# A nanobody against the acidic face of an ankyrin repeat protein

The surface this nanobody covers is formed by helices and a short loop, rich in glutamate and aspartate, with small nonpolar patches among the charges. It belongs to an ankyrin repeat domain-containing protein from Actinomycetes. All structures and binding effects here are model predictions, so experiments might show something different.

Target sequence: MAEPDLSVLRERAANGDQTAIDILIELAGERGDMDELRGLAENGSSDAADQLIEVATELGDLGELRRLADGGNITAAEQLRELTEE

Starting nanobody: EVQLLESGGGEVQPGGSLRLSCAASGFTISYRYMSWYRQAPGKQREWVSTIVNNDLTKYAESVKGRFTISRDNAKNTLYLQMSSLRAEDTAVYYCARRRFSRSSGRLRAYNVWGQGTLVTVKP

Predicted complex (target, then binder):
């Protein structure tokens, strides 16, 4: 199976195409691509932020969770606490 | 049709080594979030190791330094190289592909599992 053409999807997403944004989030989640998810989250996608937290939690990426928690994300703070166990 | 087929399990003495294989069909494992899990008798299935899109690897503390996850993109196959095996490593080992589905507007992660391969480390 060939890798999907991400350049077209990214161009559509940059133009506000919600369908392209949704596809990118799913692909990034299935690849564990936190860089893509972070970019989408920084551009306003709450779904991408949720997926970034899920991937970071699964991978134990404390740095990513801490960055999100410092920015006010309550879910990220909760996951960080669970992974560091008091 | 997406399928994962594990092989390479068997009986081994303590301190021995085995390499497990997971042949993927219906999708390409390159750049995918792929994992190994295991389930010992009477216990819940537990995470062992994960490899993600840029070949970053992660391991459970109980296997760190003894197990190595890798993949061969040309053969579309995921591997788990196990060394310094112990009795507590006895389990059915499962290959897993992380998937998402959207239901009622929510993205939900789930695993697609292989059938498993049994590893028995003699006491």
């Amino acid at each position: 199976m060939a890798e999907p053409d991400l350049s077209v999807l990214r161009e559509r997403a940059a133009n506000g195409d919600q369908t392209a944004i949704d596809i990118l989030i799913e692909l990034a989640g299935e690849r564990g691509d936190m860089d893509e998810l972070r970019g989408l989250a920084e551009n306003g996608s709450s779904d991408a932020a949720d997926q970034l937290i899920e991937v970071a939690t699964e991978l134990g990426d404390l740095g990513e969770l801490r960055r999100l928690a410092d920015g006010g994300n309550i879910t990220a703070a909760e996951q960080l606490r669970e992974l560091t166990e008091e | 049709e997406v399928q994962l087929l594990e092989s390479g399990g068997g009986e081994v003495q303590p301190g021995g080594s085995l390499r497990l294989s997971c042949a993927a069909s219906g999708f390409t494992i390159s750049y995918r979030y792929m994992s190994w899990y295991r389930q010992a008798p009477g216990k819940q299935r537990e995470w062992v190791s994960t490899i993600v899109n840029n070949d970053l690897t992660k391991y459970a503390e109980s296997v760190k330094g003894r197990f190595t996850i890798s993949r061969d993109n040309a053969k579309n196959t995921l591997y788990l190289q196990m060394s310094s095996l112990r009795a507590e490593d006895t389990a059915v080992y499962y290959c897993a592909r992380r998937r998402f589905s959207r239901s009622s507007g929510r993205l939900r992660a789930y695993n697609v599992w292989g059938q498993g391969t049994l590893v028995t480390v003699k006491p």

Residues are numbered sequentially along each chain, without an antibody numbering scheme. Each design is compared with its parent, the best design up to that point.

## CDR1, CDR2 and the target's loop

What does Y31N/N53Y, a pair of mutations spanning CDR1 and CDR2, do?

The modelled interface improves, and this design becomes the parent. Binder Tyr31 lies against target Glu3 and Arg31, whereas Asn31 only grazes that arginine. Binder Tyr53 keeps the asparagine's hydrogen bonds to target Arg31 and Asp33, adding packing on Gly32 and a hydrogen bond to Asp35. Fuller coverage of the loop may help, but the pair does not separate the two effects.

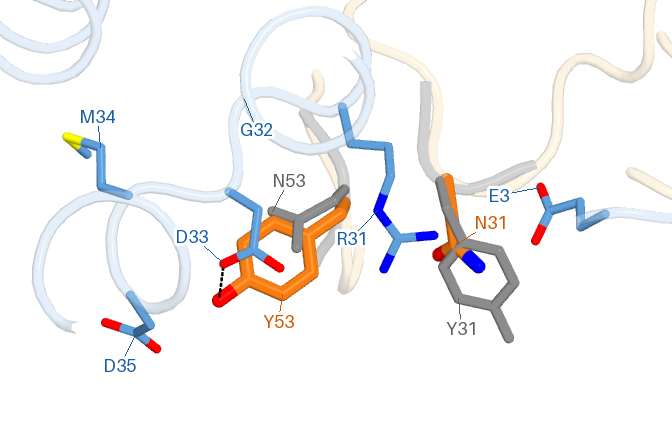
Y31N/N53Y, with old side chains in gray, new ones in orange, and target Glu3 and Arg31 through Asp35 in blue. Each close-up shows one of several predicted models, with close polar atoms joined by dashes; the text follows the consensus of the predictions, so the two can differ.

How does the slightly longer side chain of V52L fare in CDR2?

It gives a better predicted binder and is carried forward. Valine touches target Gly32 and Leu59, leucine only Leu59. In the binder's framework, Tyr37 gains a hydrogen bond to target Glu58 and Trp47 settles against target Glu58 and Leu59, although binder Arg98 loses its salt bridge to Glu58. Leucine may seat the framework more snugly on this helix.

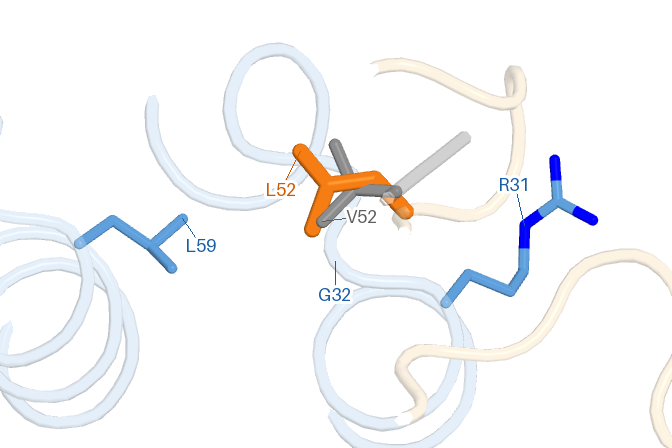
V52L beside target Arg31, Gly32 and Leu59.

## Around target Glu30

Does removing a CDR3 charge with R99N matter?

Predicted binding is about the same, and the parent stays. Binder Arg99 forms a salt bridge with target Glu30, while asparagine finds no lasting contact. The bridge may be dispensable because binder Arg32 and Arg97 also pair with that glutamate.

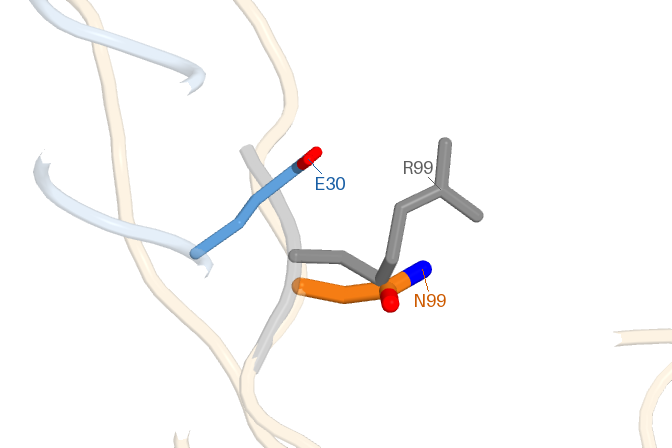
R99N shown with target Glu30.

What follows from R32K, which trades one positive residue for another in CDR1?

The modelled interface improves, so Lys32 joins the parent. The arginine's salt bridge to target Glu30 gives way to glancing contact with target Glu3, Glu30 and Arg31. These contacts do not explain the gain.

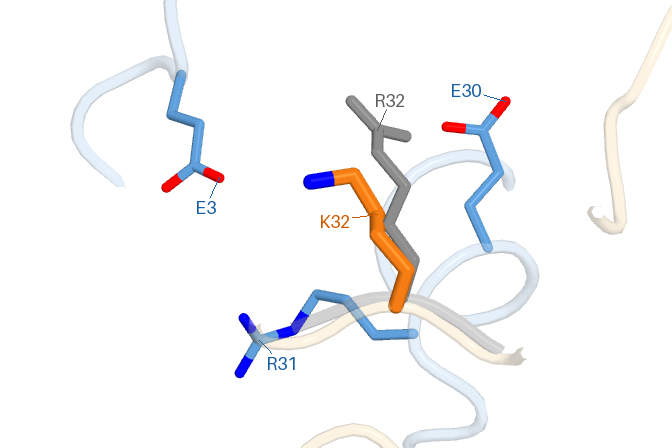
R32K near target Glu3, Glu30 and Arg31.

## Target Gly32, Leu59 and their neighbours

How does L52D, placing an acid in CDR2, compare?

It is a poorer predicted binder, and leucine stays. Asp52 touches target Gly32 instead of Leu59, and binder Tyr33 and Thr50 lose their hold on Leu59 too. A short, charged side chain is probably ill suited to this nonpolar spot on an already acidic surface.

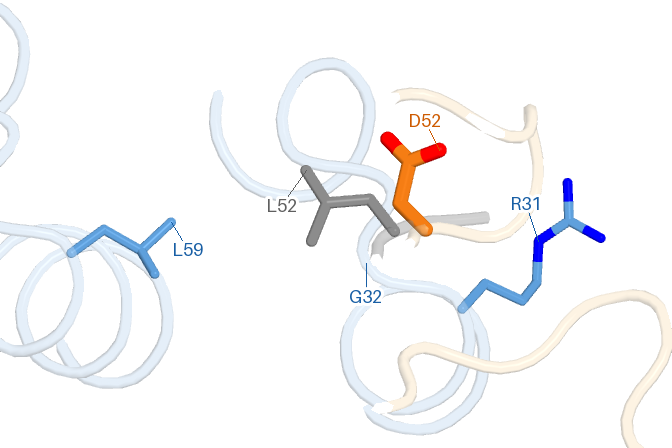
L52D with target Arg31, Gly32 and Leu59.

What happens when Y33N puts a small amide in CDR1?

The modelled interface deteriorates sharply. In the parent, Tyr33 makes a backbone hydrogen bond with target Glu30, hydrogen-bonds to Glu58, and rests against Arg31, Gly32, Val55 and Leu59. With asparagine, the nanobody cannot be placed reliably. The tyrosine seems to tie the target's loop and adjacent helix together across a gap too wide for asparagine.

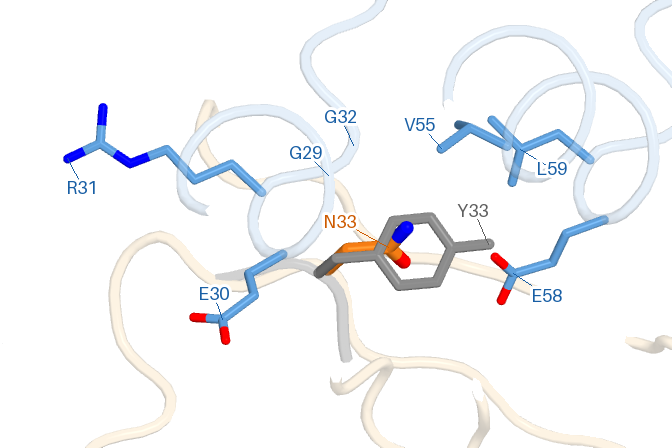
Y33N amid target Gly29 through Gly32, Val55, Glu58 and Leu59.

What is the effect of Y53N, restoring the starting residue in CDR2?

Predicted binding weakens, so Tyr53 remains. Asparagine keeps the backbone hydrogen bond to target Arg31 and the packing on Arg31 and Asp33, but misses Gly32. Farther away, binder Arg106 and Leu107 let go of target Asp50 and Asp47, respectively. Tested alone, the tyrosine appears useful, perhaps because its ring covers more of the loop.

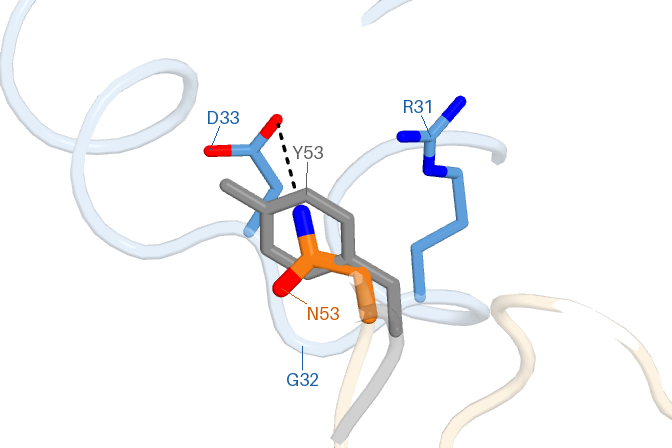
Y53N alongside target Arg31, Gly32 and Asp33.

How do two smaller nonpolar residues, Y33L/L52V, perform together?

They make a far poorer predicted binder. Leu33 retains the backbone bond to target Glu30 but packs only against Gly32, with no hydrogen bond to Glu58. Binder Val52 touches target Gly32 and Leu59, and several CDR3 contacts shift. Reduced coverage of the helix is a plausible cause, though this design alone cannot divide the blame.

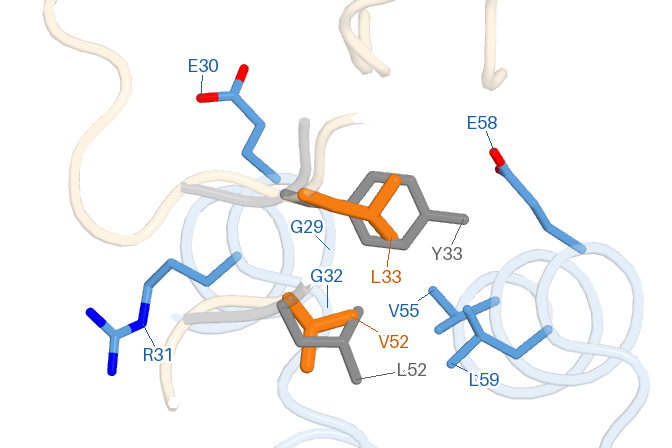
Y33L/L52V facing target Glu30, Gly32, Val55, Glu58 and Leu59.

Where does K32Y, adding a ring to CDR1, leave the design?

The modelled interface deteriorates greatly, and Lys32 is kept. Tyrosine presses on target Glu30, which lysine only brushes. Meanwhile binder Arg99 and Arg102 lose their salt bridges to target Glu30 and Asp47, and binder Tyr53 leaves target Gly32. A bulky, neutral ring may disturb the fit where a flexible, positive side chain does not.

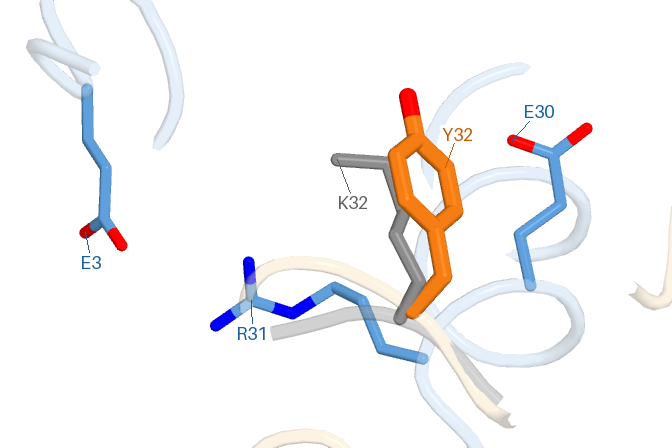
K32Y next to target Glu3, Glu30 and Arg31.

## CDR3 and CDR1 across the helices

What does the CDR3 pair R98Y/F100N bring?

The result is a much poorer predicted binder. The parent's Arg98 hydrogen-bonds to target Gln51 and the Gly29 backbone and forms a salt bridge with Glu54. Its Phe100 lies over target Glu26, Gly29, Glu30 and Gln51. The double mutant has no dependable binding arrangement, which could reflect the lost charge, the lost nonpolar surface, or both.

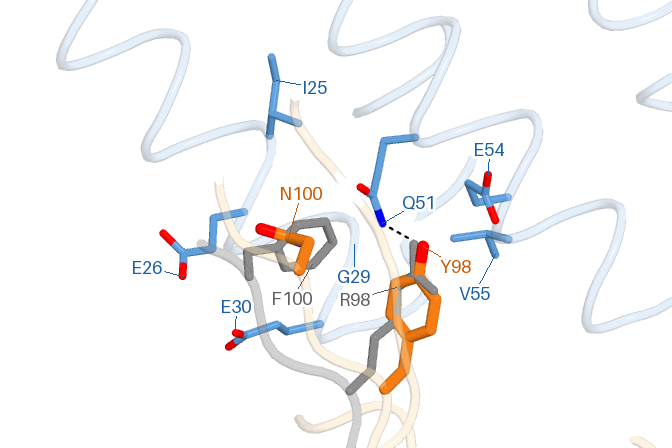
R98Y/F100N with target Glu26, Gly29, Glu30, Gln51 and Glu54.

How does Y33L behave on its own?

The modelled interface deteriorates, and the parent stands. Leucine preserves the contacts with target Glu30, Arg31 and Gly32 but not those with Val55, Glu58 and Leu59. Binder Trp47 also leaves target Glu58, while binder Arg98 gains a salt bridge to it. The loss is milder than with Y33L/L52V, suggesting that valine added to the damage there.

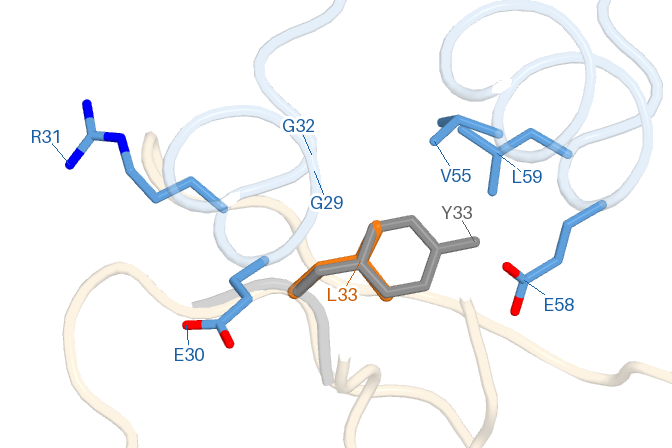
Y33L among target Glu30, Arg31, Gly32, Val55, Glu58 and Leu59.

What if R98I puts a branched hydrocarbon in CDR3?

Predicted binding falls steeply, and no trustworthy complex emerges. An isoleucine side chain cannot reproduce arginine's polar bonds to target Gly29, Gln51 and Glu54. Unlike binder Arg99, this arginine appears to anchor a network that its neighbours cannot replace.

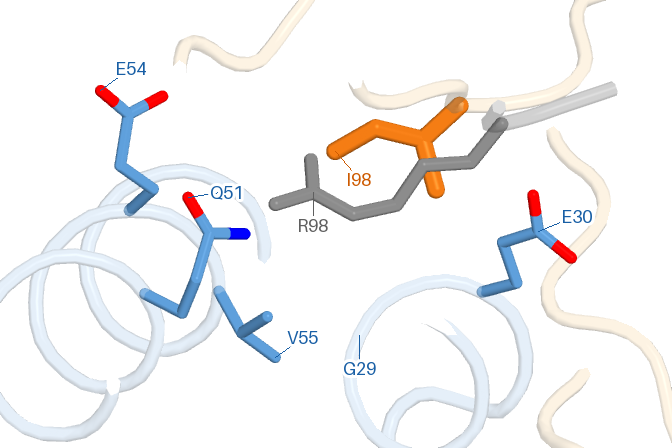
R98I near target Gly29, Gln51 and Glu54.

How does F100L, an aromatic-to-aliphatic mutation in CDR3, turn out?

This design is a better predicted binder and becomes the parent. Leucine covers the same target residues as phenylalanine, Glu26, Gly29, Glu30 and Gln51, and its backbone adds a hydrogen bond to Glu30. The smaller side chain may let the backbone approach more closely. That apparently outweighs the contacts lost by binder Arg97, Arg106 and Leu107 with target Glu30, Asp50 and Glu26, respectively.

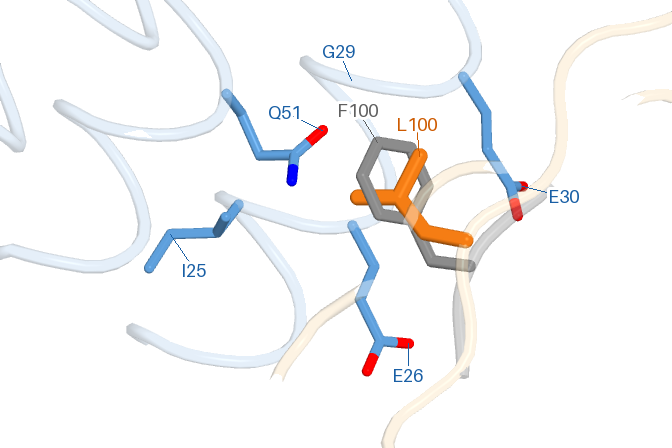
F100L over target Ile25, Glu26, Gly29, Glu30 and Gln51.

What comes of R98T, with its small polar side chain?

The modelled interface deteriorates severely, leaving the nanobody's placement uncertain, and Arg98 stays. Threonine can form hydrogen bonds, but it has no charge to offer target Glu54 and is probably too short to link Gly29 and Gln51 as arginine does.

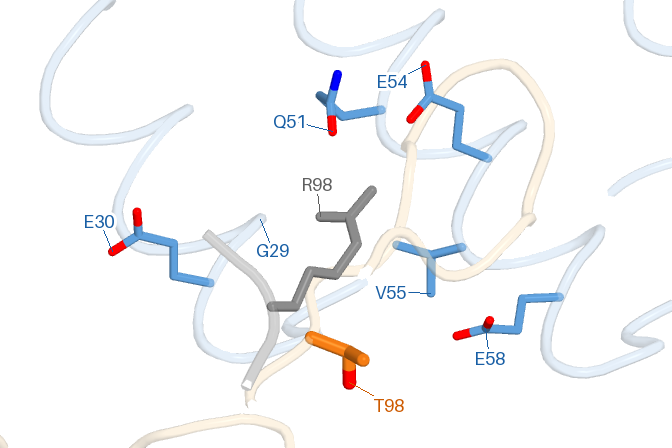
R98T laid onto the parent's pose, with target Gly29, Gln51, Glu54 and Glu58.

## The target's loop and flanking helices

How does Y53N fare in a parent carrying Leu100?

It is again a poorer predicted binder. Both residues hydrogen-bond to target Arg31 and Asp33, but only tyrosine covers Gly32. Binder Asn31 and Arg97 gain contacts, while binder Trp47 and Leu100 lose packing on target Glu58 and Glu30. With the local hydrogen bonds preserved, packing seems the likelier difference.

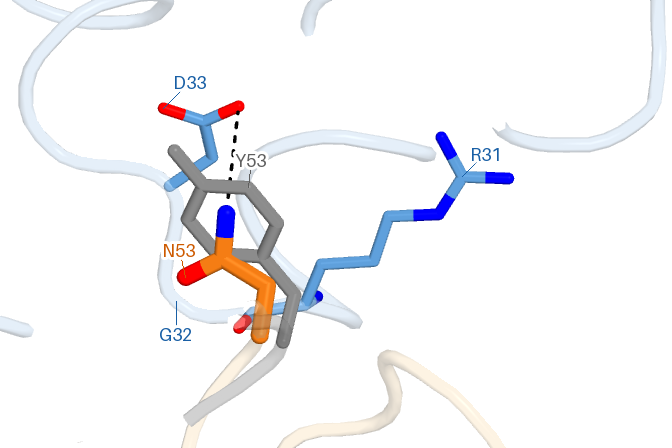
Y53N at target Arg31, Gly32 and Asp33.

And what about Y53L at the same CDR2 position?

The modelled interface deteriorates, so tyrosine is retained. Leucine keeps the backbone bond to target Arg31 but loses both the Gly32 contact and the hydrogen bond to Asp33. Binder Leu52 picks up target Gly32, evidently without making up the difference. Nonpolar bulk alone seems a poor substitute for the broad ring.

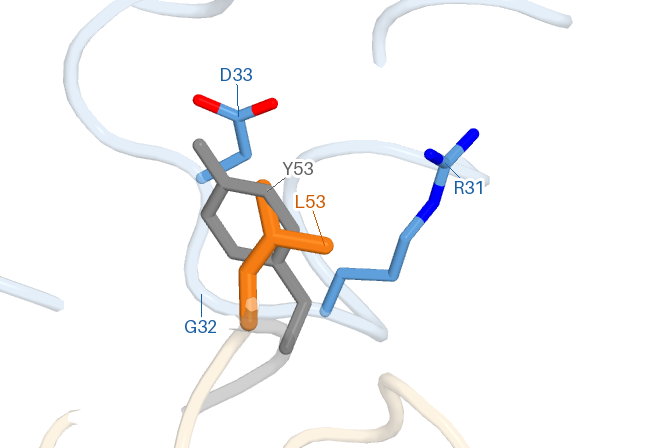
Y53L beside target Arg31, Gly32 and Asp33.

What does an extra positive charge in CDR3, from L100K, do?

It yields a far poorer predicted binder, with no convincing bound arrangement. Although target Glu26 and Glu30 are close, the parent's leucine packs against them and against Gly29 and Gln51. Glutamate and glutamine have nonpolar stems, and burying a charge against those may cost more than the nearby acids repay.

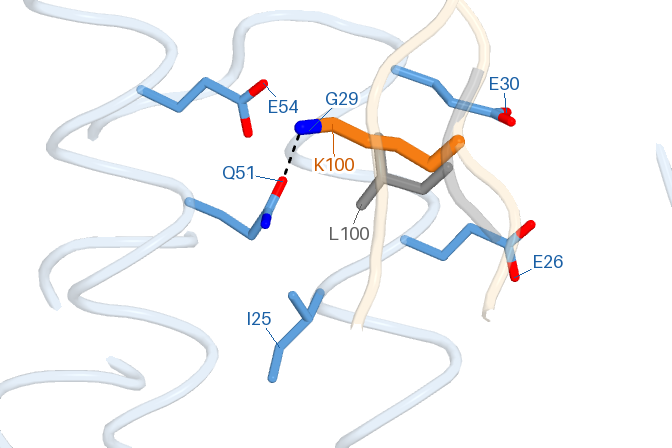
L100K with target Glu26, Gly29, Glu30, Gln51 and Glu54.

How do the two amides of Y33Q/S35N perform in CDR1?

Predicted binding drops a long way. Gln33 keeps the hydrogen bonds to target Glu30 and Glu58, and binder Asn35 bonds to that same Glu58, which serine hardly reaches. Yet Gln33 misses target Val55 and Leu59, and binder Lys58 also leaves Leu59. Neither mutation is isolated, but extra hydrogen bonding seems not to compensate for lost packing.

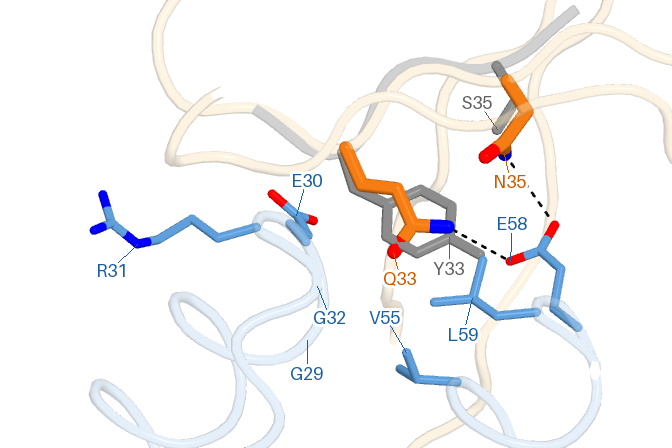
Y33Q/S35N facing target Glu30, Val55, Glu58 and Leu59.

What is the outcome of Y33L with Leu100 present in the binder?

The modelled interface deteriorates, as before, and Tyr33 stays. Leucine holds target Glu30, Arg31 and Gly32 but gives up Val55, Glu58 and Leu59. Target Glu58 again loses binder Trp47 and gains binder Arg98. The repeated pattern suggests that leucine lacks the reach to span this site.

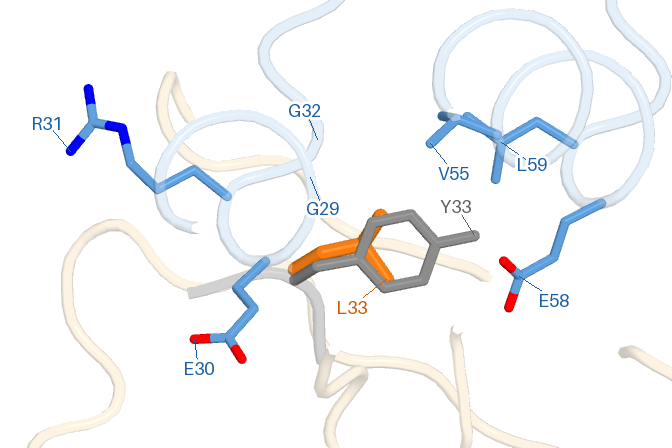
Y33L amid target Gly29 through Gly32, Val55, Glu58 and Leu59.

## The whole interface

The best design carries Y31N/R32K/V52L/N53Y/F100L. It is a far better predicted binder than the start, and its interface is modelled with confidence.

Final nanobody: EVQLLESGGGEVQPGGSLRLSCAASGFTISNKYMSWYRQAPGKQREWVSTILYNDLTKYAESVKGRFTISRDNAKNTLYLQMSSLRAEDTAVYYCARRRLSRSSGRLRAYNVWGQGTLVTVKP

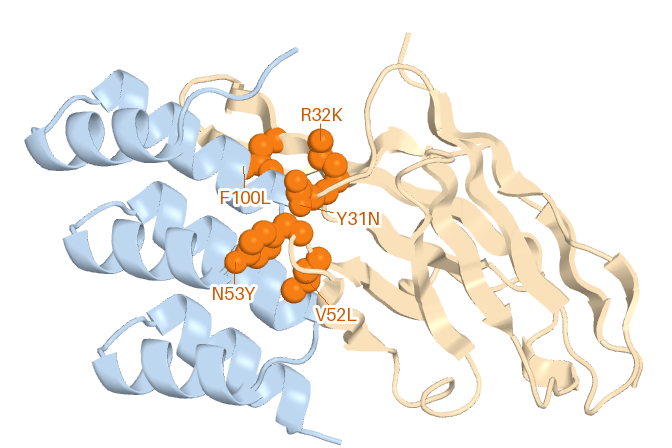
The final complex, with the target in pale blue, the binder in pale orange and the mutated side chains as orange spheres.

The predictions favor two anchors on the binder. Tyr33 reaches from the target's loop to Val55, Glu58 and Leu59, while the long, charged Arg98 links target Gly29, Gln51 and Glu54. Every replacement tried at either position lowers predicted binding.

Around these anchors, they favor leucine at binder position 52 against target Leu59, tyrosine at 53 along target Arg31 to Asp33, and leucine at 100 over target Gly29. Lysine is preferred at binder position 32, for reasons the contacts leave open. Framework Tyr37 and Trp47 add support at target Glu58, and binder Arg102 pairs with target Asp22 and Asp47, whereas binder Arg99 tolerates asparagine.

The changes to avoid in the binder are a smaller residue at 33 or 53, a neutral one at 98, tyrosine at 32, and charge at the packing positions 52 and 100. Acidic as this target is, the predictions favor positive charge in specific places, with close nonpolar packing between them.